# Mutating a minibinder against YfiR

The surface covered by this binder was an exposed strand edge, a largely hydrophobic helical patch beside it, and a rim of charged residues. It belongs to a YfiR family protein from Enterobacterales, possibly a single domain of it.

Target sequence: MSAASLPLRSEVHPAAADPVLAAGVRQTVAGIISYTRWPHLKGVPRLCVFRSATYAAALDGIDAGPDLWQAIPVADVNQALAEQCDALYFGQESQRQQLEAIGAYLPRPLLTIAEQAADCSAGSAFCLKFTDDRVGFSVNLDSLSRSGVRVHPDVLMLASAGSNRHG

Starting minibinder, 74 residues: MSELERFYAETYERAEAMSDEELEEALEKARAILGNGDPASMILDVDSEDDLKKAFIMMALMYIRQDREEEEQQ

Computed backbone of the complex, before any changes:
């Protein structure tokens, strides 16, 4: 059995076609998860990825080493609630949908990442920001404090999307 | 130990020594400094070393408060 199943994904949303940003999303999510501690978690966290996300395909696995998460695609909030997620990655979900999913998980520890970076006020602890070639994020400290997980502050070294590639 | 790692460790130790009342006052002041009273102020876009240090302070205070709340549940 080869990895032939990966080459058969011929349908790509236009924004998901940017391989630099896709790699950036993968690296950023890996970084956030690597700094996160869940109470009582054994093994790798279950990362539920909403299919609406532009970069959902980037999160199917990690190229560089042992699995840092188990990726679980979900179509909507109802499916996410059925999956016992340790982390949620939101795509195009509305503020109400995000708050509904997060609220239903409490008090269960939950890491939340939203792909939209507009104002990070929809309940997620991390909201991605994009430039032409970099992925960063903002952090909502109120959301993080209520999440039940702990994230080491060194995660903030990854936050800037505006880092100059020239140095 | 890097300078930033040392800064965080010292900040955490200082927060750990606070009374409950001092801790809540420090959290209120940190929120005011981060956002000038703006409700969206707890959203961090870290663009400078000063922003990073302010964020380290806030996170240390939050985690000490969380530790104390967990101890009260025992």
């Amino acid at each position: 059995m080869s990895a032939a199943s990966l080459p058969l994904r011929s349908e790509v949303h236009p924004a998901a076609a940017d391989p630099v940003l896709a790699a950036g999303v993968r690296q950023t999510v890996a970084g956030i998860i690597s700094y996160t501690r869940w109470p009582h978690l054994k093994g790798v966290p279950r990362l539920c990825v909403f299919r609406s996300a532009t970069y959902a395909a980037a999160l199917d696995g990690i190229d560089a080493g042992p699995d840092l998460w188990q990726a679980i695609p979900v179509a909507d909030v109802n499916q996410a609630l059925a999956e016992q997620c340790d982390a949620l990655y939101f795509g195009q979900e509305s503020q109400r949908q995000q708050l509904e999913a997060i609220g239903a998980y409490l008090p269960r520890p939950l890491l939340t990442i939203a792909e939209q970076a507009a104002d990070c006020s929809a309940g997620s602890a991390f909201c991605l920001k994009f430039t032409d070639d970099r992925v960063g994020f903002s952090v909502n400290l109120d959301s993080l404090s209520r999440s039940g997980v702990r994230v080491h502050p060194d995660v903030l070294m990854l936050a800037s999307a505006g880092s100059n590639r020239h140095g | 130990m890097s300078e930033l790692e040392r800064f965080y460790a010292e900040t955490y130790e200082r927060a750990e020594a606070m009374s409950d009342e001092e801790l809540e006052e420090a959290l209120e002041k940190a929120r005011a400094i981060l956002g000038n009273g703006d409700p969206a102020s707890m959203i961090l876009d870290v663009d400078s070393e000063d922003d990073l240090k302010k964020a380290f302070i806030m996170m240390a205070l939050m985690y000490i408060r969380q530790d104390r709340e967990e101890e009260e549940q025992q």

The binder paired its short strand with the target's strand around Val139 and laid its third helix across the target's Leu141, Pro153 and Leu156. Each round mutated the best design so far, called the template, and was compared with it. Nothing was measured at the bench, so all structures and outcomes here are computed predictions.

## Round 1: I43M/A55F/Y63I

Ile43, on the binder's strand, lay against the target's Cys120 and Asn140. In the third helix, Ala55 grazed the target's Leu156, while Tyr63 hydrogen bonded with the target's Arg150 and Val151. The combination was predicted to be severely damaging and was dropped. The complex could not be modelled reliably, so neither new contacts nor a culprit could be identified.

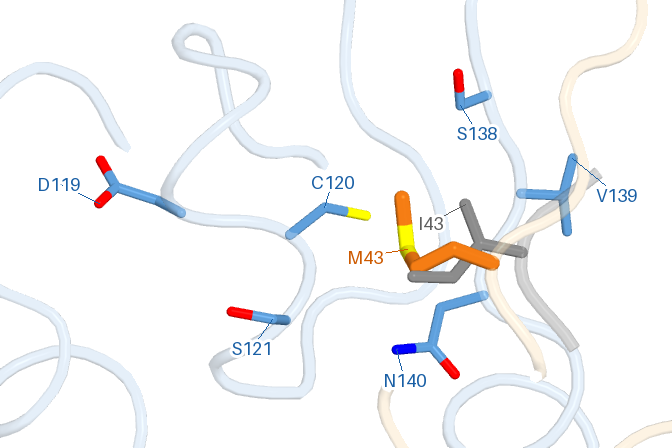
The binder's I43M near the target's Cys120, Ser121 and Asn140, with the old side chain gray, the new one orange and target residues blue. In every panel, a dashed line is a polar contact in that particular model; only those that persist from model to model count as bonds in the text.

## Round 2: M42V

Met42, just before the binder's strand, made a backbone hydrogen bond with the target's Leu141 and rested against Leu141 and Asp142. Predicted binding was essentially unchanged, and the template stayed. Valine kept both interactions with Leu141, and its backbone hydrogen bonded to Asp142. A smaller hydrophobic residue probably sufficed because part of this position's job falls to the main chain.

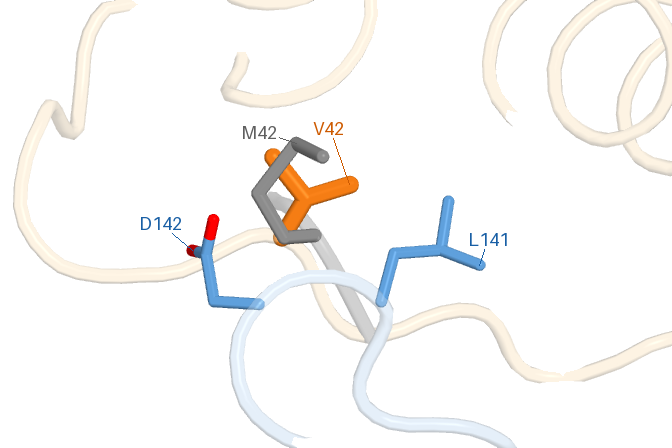
M42V beside the target's Leu141 and Asp142.

## Round 3: Y8H/I43M/F56L

The binder's Tyr8, in the first helix, touched the target's Pro153. Ile43 met the target's Cys120 and Asn140, and Phe56, in the third helix, covered Pro153 and Leu156. This variant scored below the template and was discarded. All three replacements kept the same partners, so the contacts did not explain the loss.

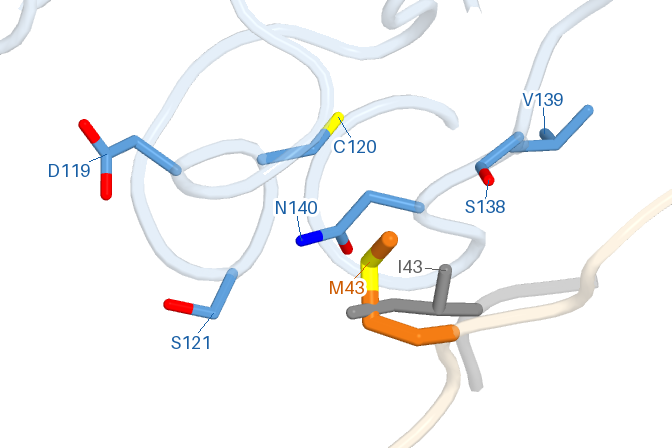
I43M with the target's Cys120, Asn140 and neighboring residues.

## Round 4: F56L

Here the binder's Phe56, lying over the target's Pro153 and Leu156, was mutated alone. The change was predicted to be tolerated, without displacing the template. Leucine retained both partners and reached the target's Met157, so an aromatic ring seemed unnecessary. That suggested the previous loss involved Y8H, I43M or the combination.

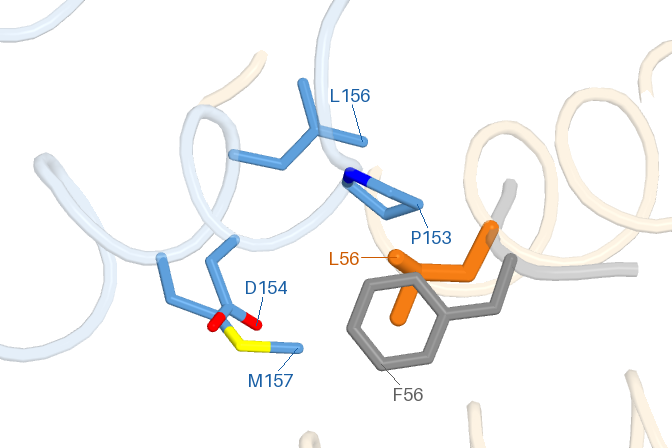
F56L among the target's Pro153, Asp154, Leu156 and Met157.

## Round 5: M42L

The binder's Met42, with its backbone bond to the target's Leu141 and its contact with Asp142, became leucine. The variant scored level with the template and was not adopted. Leucine reproduced methionine's contacts, as might be expected from a similarly sized nonpolar side chain.

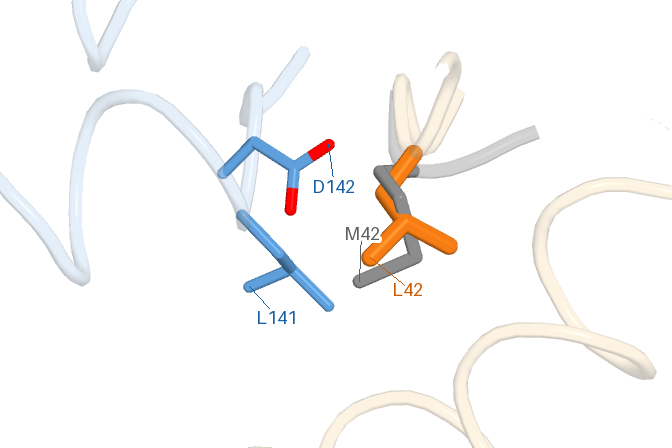
M42L next to the target's Leu141 and Asp142.

## Round 6: Q66E

Gln66, late in the binder's third helix, hydrogen bonded to the target's Arg150. Glutamate was computed to be strongly favorable, and Q66E entered the template.

Glu66 lay against Arg150 and hydrogen bonded to it through the binder's backbone. Elsewhere, the binder's Val46 gained a backbone bond with the target's Phe137, extending the strand pairing, although Tyr63 lost its bond to the target's Val151. Negative charge near an arginine plausibly helped, even without a salt bridge from Glu66 in this model.

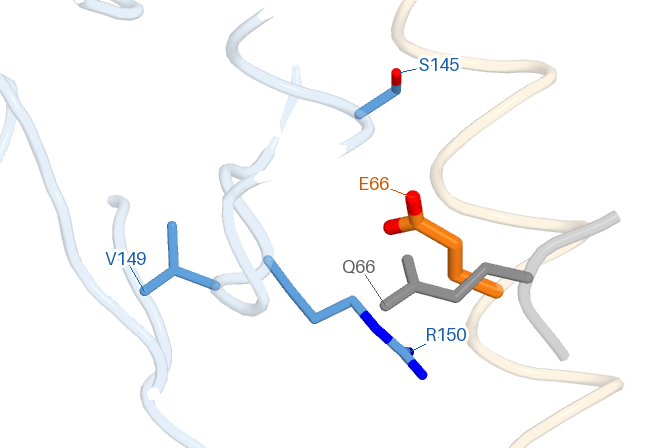
Q66E with the target's Ser145, Val149 and Arg150.

## Round 7: D47S

Asp47, in the loop after the binder's strand, formed a salt bridge with the target's Arg134. Serine reduced predicted binding and was not kept. It only brushed the target's Phe137, and the binder's distant Glu70 also lost its salt bridge to the target's Arg37. The simplest reading was that a neutral hydroxyl could not replace a carboxylate facing arginine.

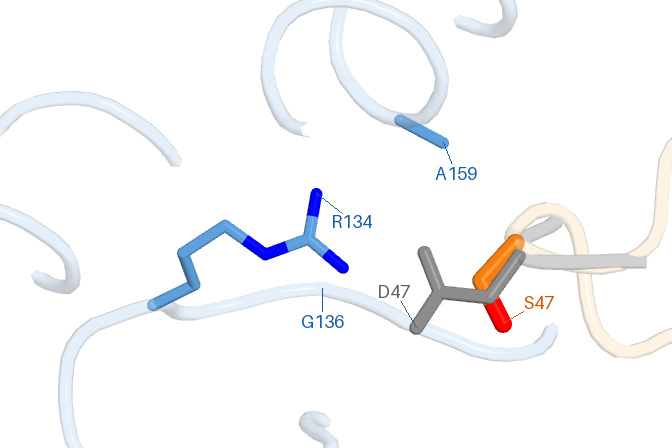
D47S near the target's Arg134, Gly136 and Ala159.

## Round 8: E5Q/L52A/E70F

The binder's Glu5, in the first helix, touched the target's Met157. In the third helix, Leu52 sat on the target's Leu156, and Glu70 formed salt bridges with its Arg37 and Arg150. Together the mutations were computed to be unfavorable, so the template stood. Gln5 and Ala52 hardly reached their partners, and Phe70 found no lasting contact. Lost hydrophobic burial and lost charge pairing could both have contributed.

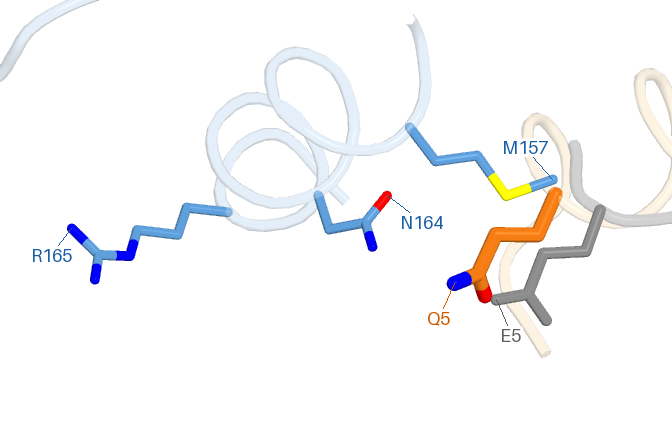
E5Q near the target's Met157, Asn164 and Arg165.

## Round 9: M59L

Met59, midway along the binder's third helix, reached among the target's Leu141, Leu144, Val151, Pro153 and Leu156. The leucine variant scored below the template and was set aside. It no longer touched Leu144 or Val151, and the binder's Asp67 lost its salt bridge to the target's Arg37. In this background, branched leucine probably filled the hollow less well than the longer, flexible methionine.

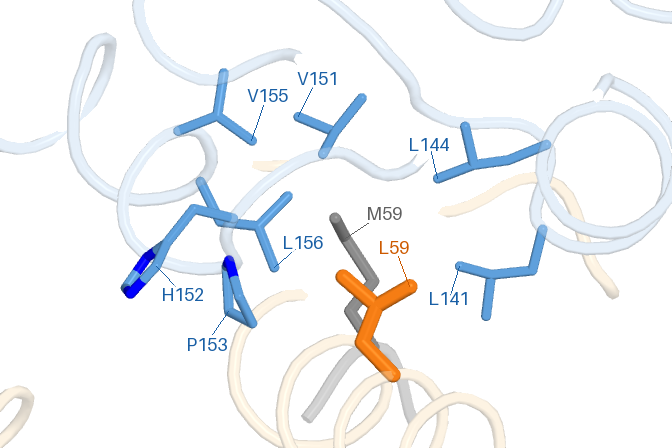
M59L among the target's Leu141, Leu144, Val151, Pro153 and Leu156.

## Round 10: M42L

This mutation returned on the template containing Glu66, where the binder's Met42 still touched the target's Leu141 and Asp142. Predicted binding was reduced, and methionine stayed. Leucine held on to Leu141, but farther along the strand the binder's Val46 lost its pairing with the target's Phe137. The starting design lacked that pairing, which might explain why the same swap had cost nothing in round 5.

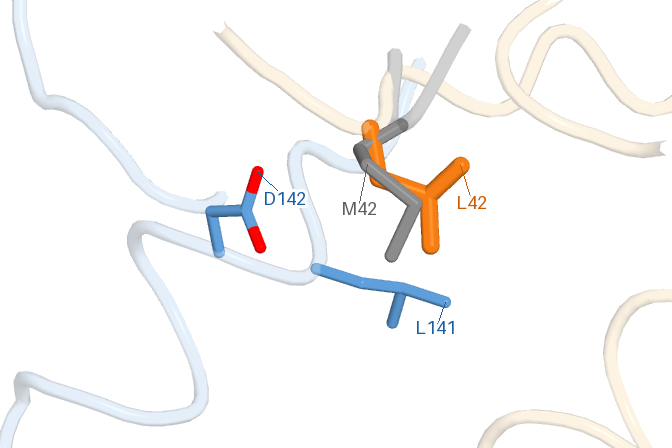
M42L alongside the target's Leu141 and Asp142.

## Round 11: I43K

The binder's Ile43 was nestled against the target's Asp119, Cys120, Ser121 and Asn140. Lysine was predicted to be highly damaging and was rejected. It touched only Cys120 and Ser138, forming no salt bridge with Asp119, and the binder's Val46 again came away from the target's Phe137. Isoleucine's compact, beta-branched shape favors strands and likely suited this spot better than a long, charged chain.

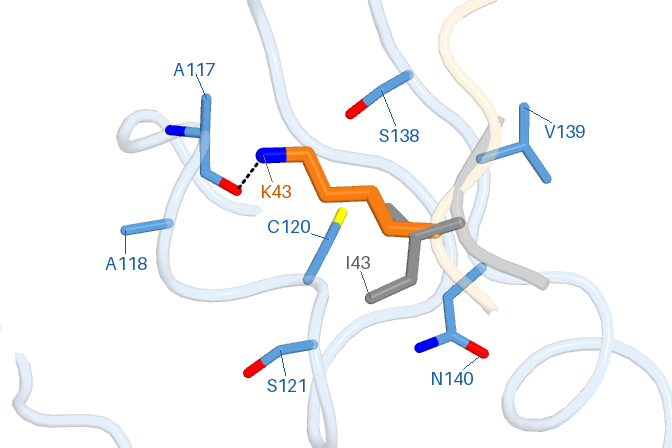
I43K near the target's Cys120, Ser121, Ser138 and Asn140.

## Round 12: M42D

Aspartate replaced the binder's Met42, the neighbor of the target's Leu141 and Asp142. The variant scored far below the template and went no further. The backbone bond survived, but side-chain contact with Leu141 vanished, and the new carboxylate sat close to Asp142. The binder's Arg31 also lost its salt bridge to that residue. Charge repulsion and lost hydrophobic contact would explain why aspartate fared worse than valine or leucine.

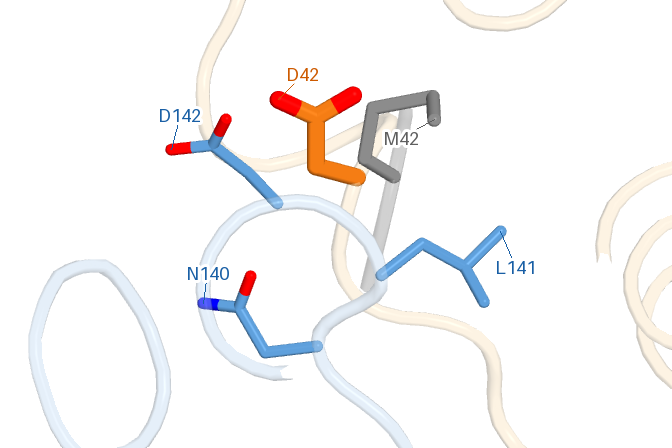
M42D beside the target's Asn140, Leu141 and Asp142.

## Round 13: D67E

Asp67, near the end of the binder's third helix, formed a salt bridge with the target's Arg37. Lengthening it to glutamate was predicted to be advantageous, and D67E joined Q66E in the template. Glu67 made only marginal contact with the target's Arg150 in this model, while the binder's Met62 gained contact with the target's Leu144. These contacts did not readily explain the gain, though glutamate's greater helix propensity may have helped.

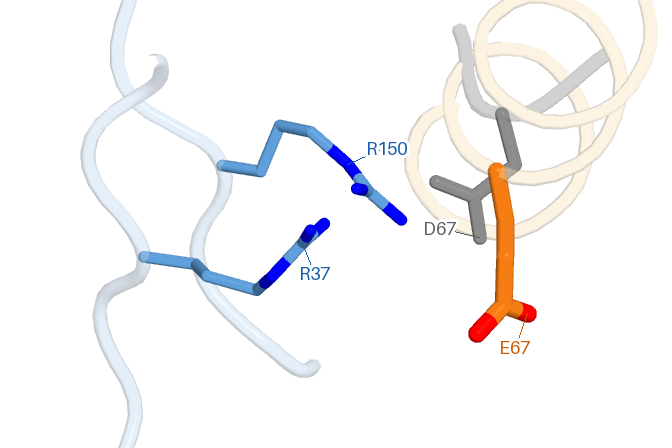
D67E with the target's Arg37 and Arg150.

## Round 14: F56M/M59L/A60T

All three positions lay in the binder's third helix. Phe56 covered the target's Pro153 and Leu156, Met59 filled the hollow between Leu141 and Pro153, and Ala60 skimmed Pro153. Predicted binding was improved, and all three mutations were carried forward.

Met56 contacted the target's Leu156 and Met157, Leu59 kept only Pro153 and Leu156, and Thr60 remained peripheral. The binder's Tyr8 now rested on Pro153 and hydrogen bonded to both the side chain and backbone of the target's Asp154. Joint repacking may have let the first helix settle closer. No single mutation could be credited, particularly as M59L alone had been unfavorable on an earlier template.

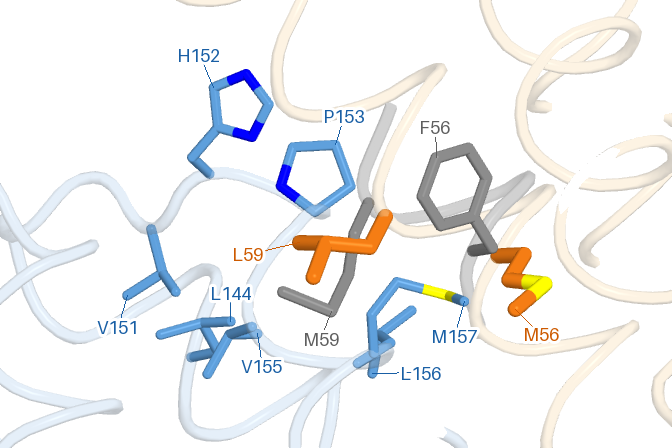
F56M and M59L against the target's Val151, Pro153, Leu156 and Met157.

## Round 15: E5Y/L52F/M56Q

The binder's Glu5 was just within reach of the target's Met157. Leu52 touched the target's Leu156 and Ser160, and Met56 lay over Leu156 and Met157. This set was computed to be very unfavorable and was not retained. Tyr5 and Phe52 both contacted Met157, while Gln56 lost it and the binder's Glu66 lost a salt bridge to the target's Arg150. Crowding by the rings or a polar amide on a hydrophobic patch could have been responsible.

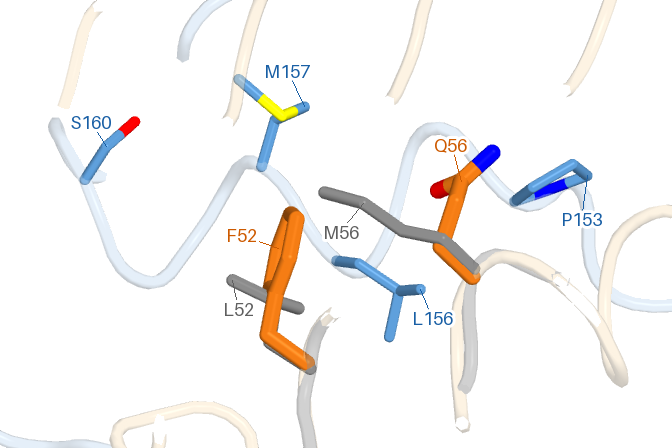
L52F and M56Q near the target's Pro153, Leu156, Met157 and Ser160.

## Round 16: V46L

The binder's Val46 paired through its backbone with the target's Phe137 and touched Phe137 and Ala159. Leucine was predicted to be tolerated but offered no clear gain, so valine stayed. It preserved the pairing and traded Ala159 for the target's Val139 and Leu156, suggesting room for either aliphatic side chain.

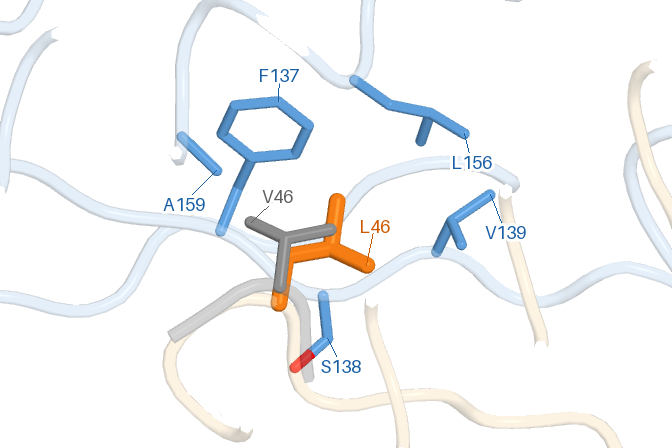
V46L among the target's Phe137, Val139, Leu156 and Ala159.

## The resulting design

The best design was the template from round 14, carrying F56M/M59L/A60T/Q66E/D67E. It scored far above the starting design, and its interface was predicted with confidence.

Final sequence: MSELERFYAETYERAEAMSDEELEEALEKARAILGNGDPASMILDVDSEDDLKKAMIMLTLMYIREEREEEEQQ

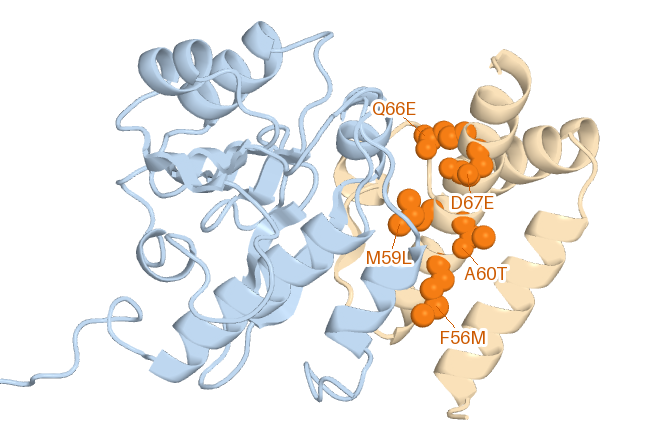
The whole final complex, with the target pale blue, the binder pale orange and side chains that differ from the start as orange spheres.

## What this target wants from a binder

The predictions favored backbone pairing from binder positions 42, 44 and 46 to the target's Leu141, Val139 and Phe137. Along that stretch, methionine was the safest choice at 42, isoleucine was preferred at 43, and valine or leucine suited 46. Aspartate at 42 and lysine at 43 were the substitutions to avoid.

Over the target's Pro153, Leu156 and Met157, the models favored nonpolar side chains at binder positions 52, 56 and 59, with Tyr8 bonding to the target's Asp154. The best choice at 59 appeared to depend on its surroundings. Variants that shrank or enlarged Leu52, put glutamine at 56, or replaced Tyr8 or Tyr63 all fared worse, though only in combination with other mutations.

At the rim, the predictions favored acidic residues facing the target's basic ones. In the final model, the binder's Asp45 and Asp47 paired with the target's Lys129, and Asp47 also with Arg134. The binder's Glu66, Glu67 and Glu70 all paired with the target's Arg150, the latter two also reaching Arg37. The target's Asp142 called for the opposite charge, supplied by the binder's Arg31, with no competing carboxylate beside it.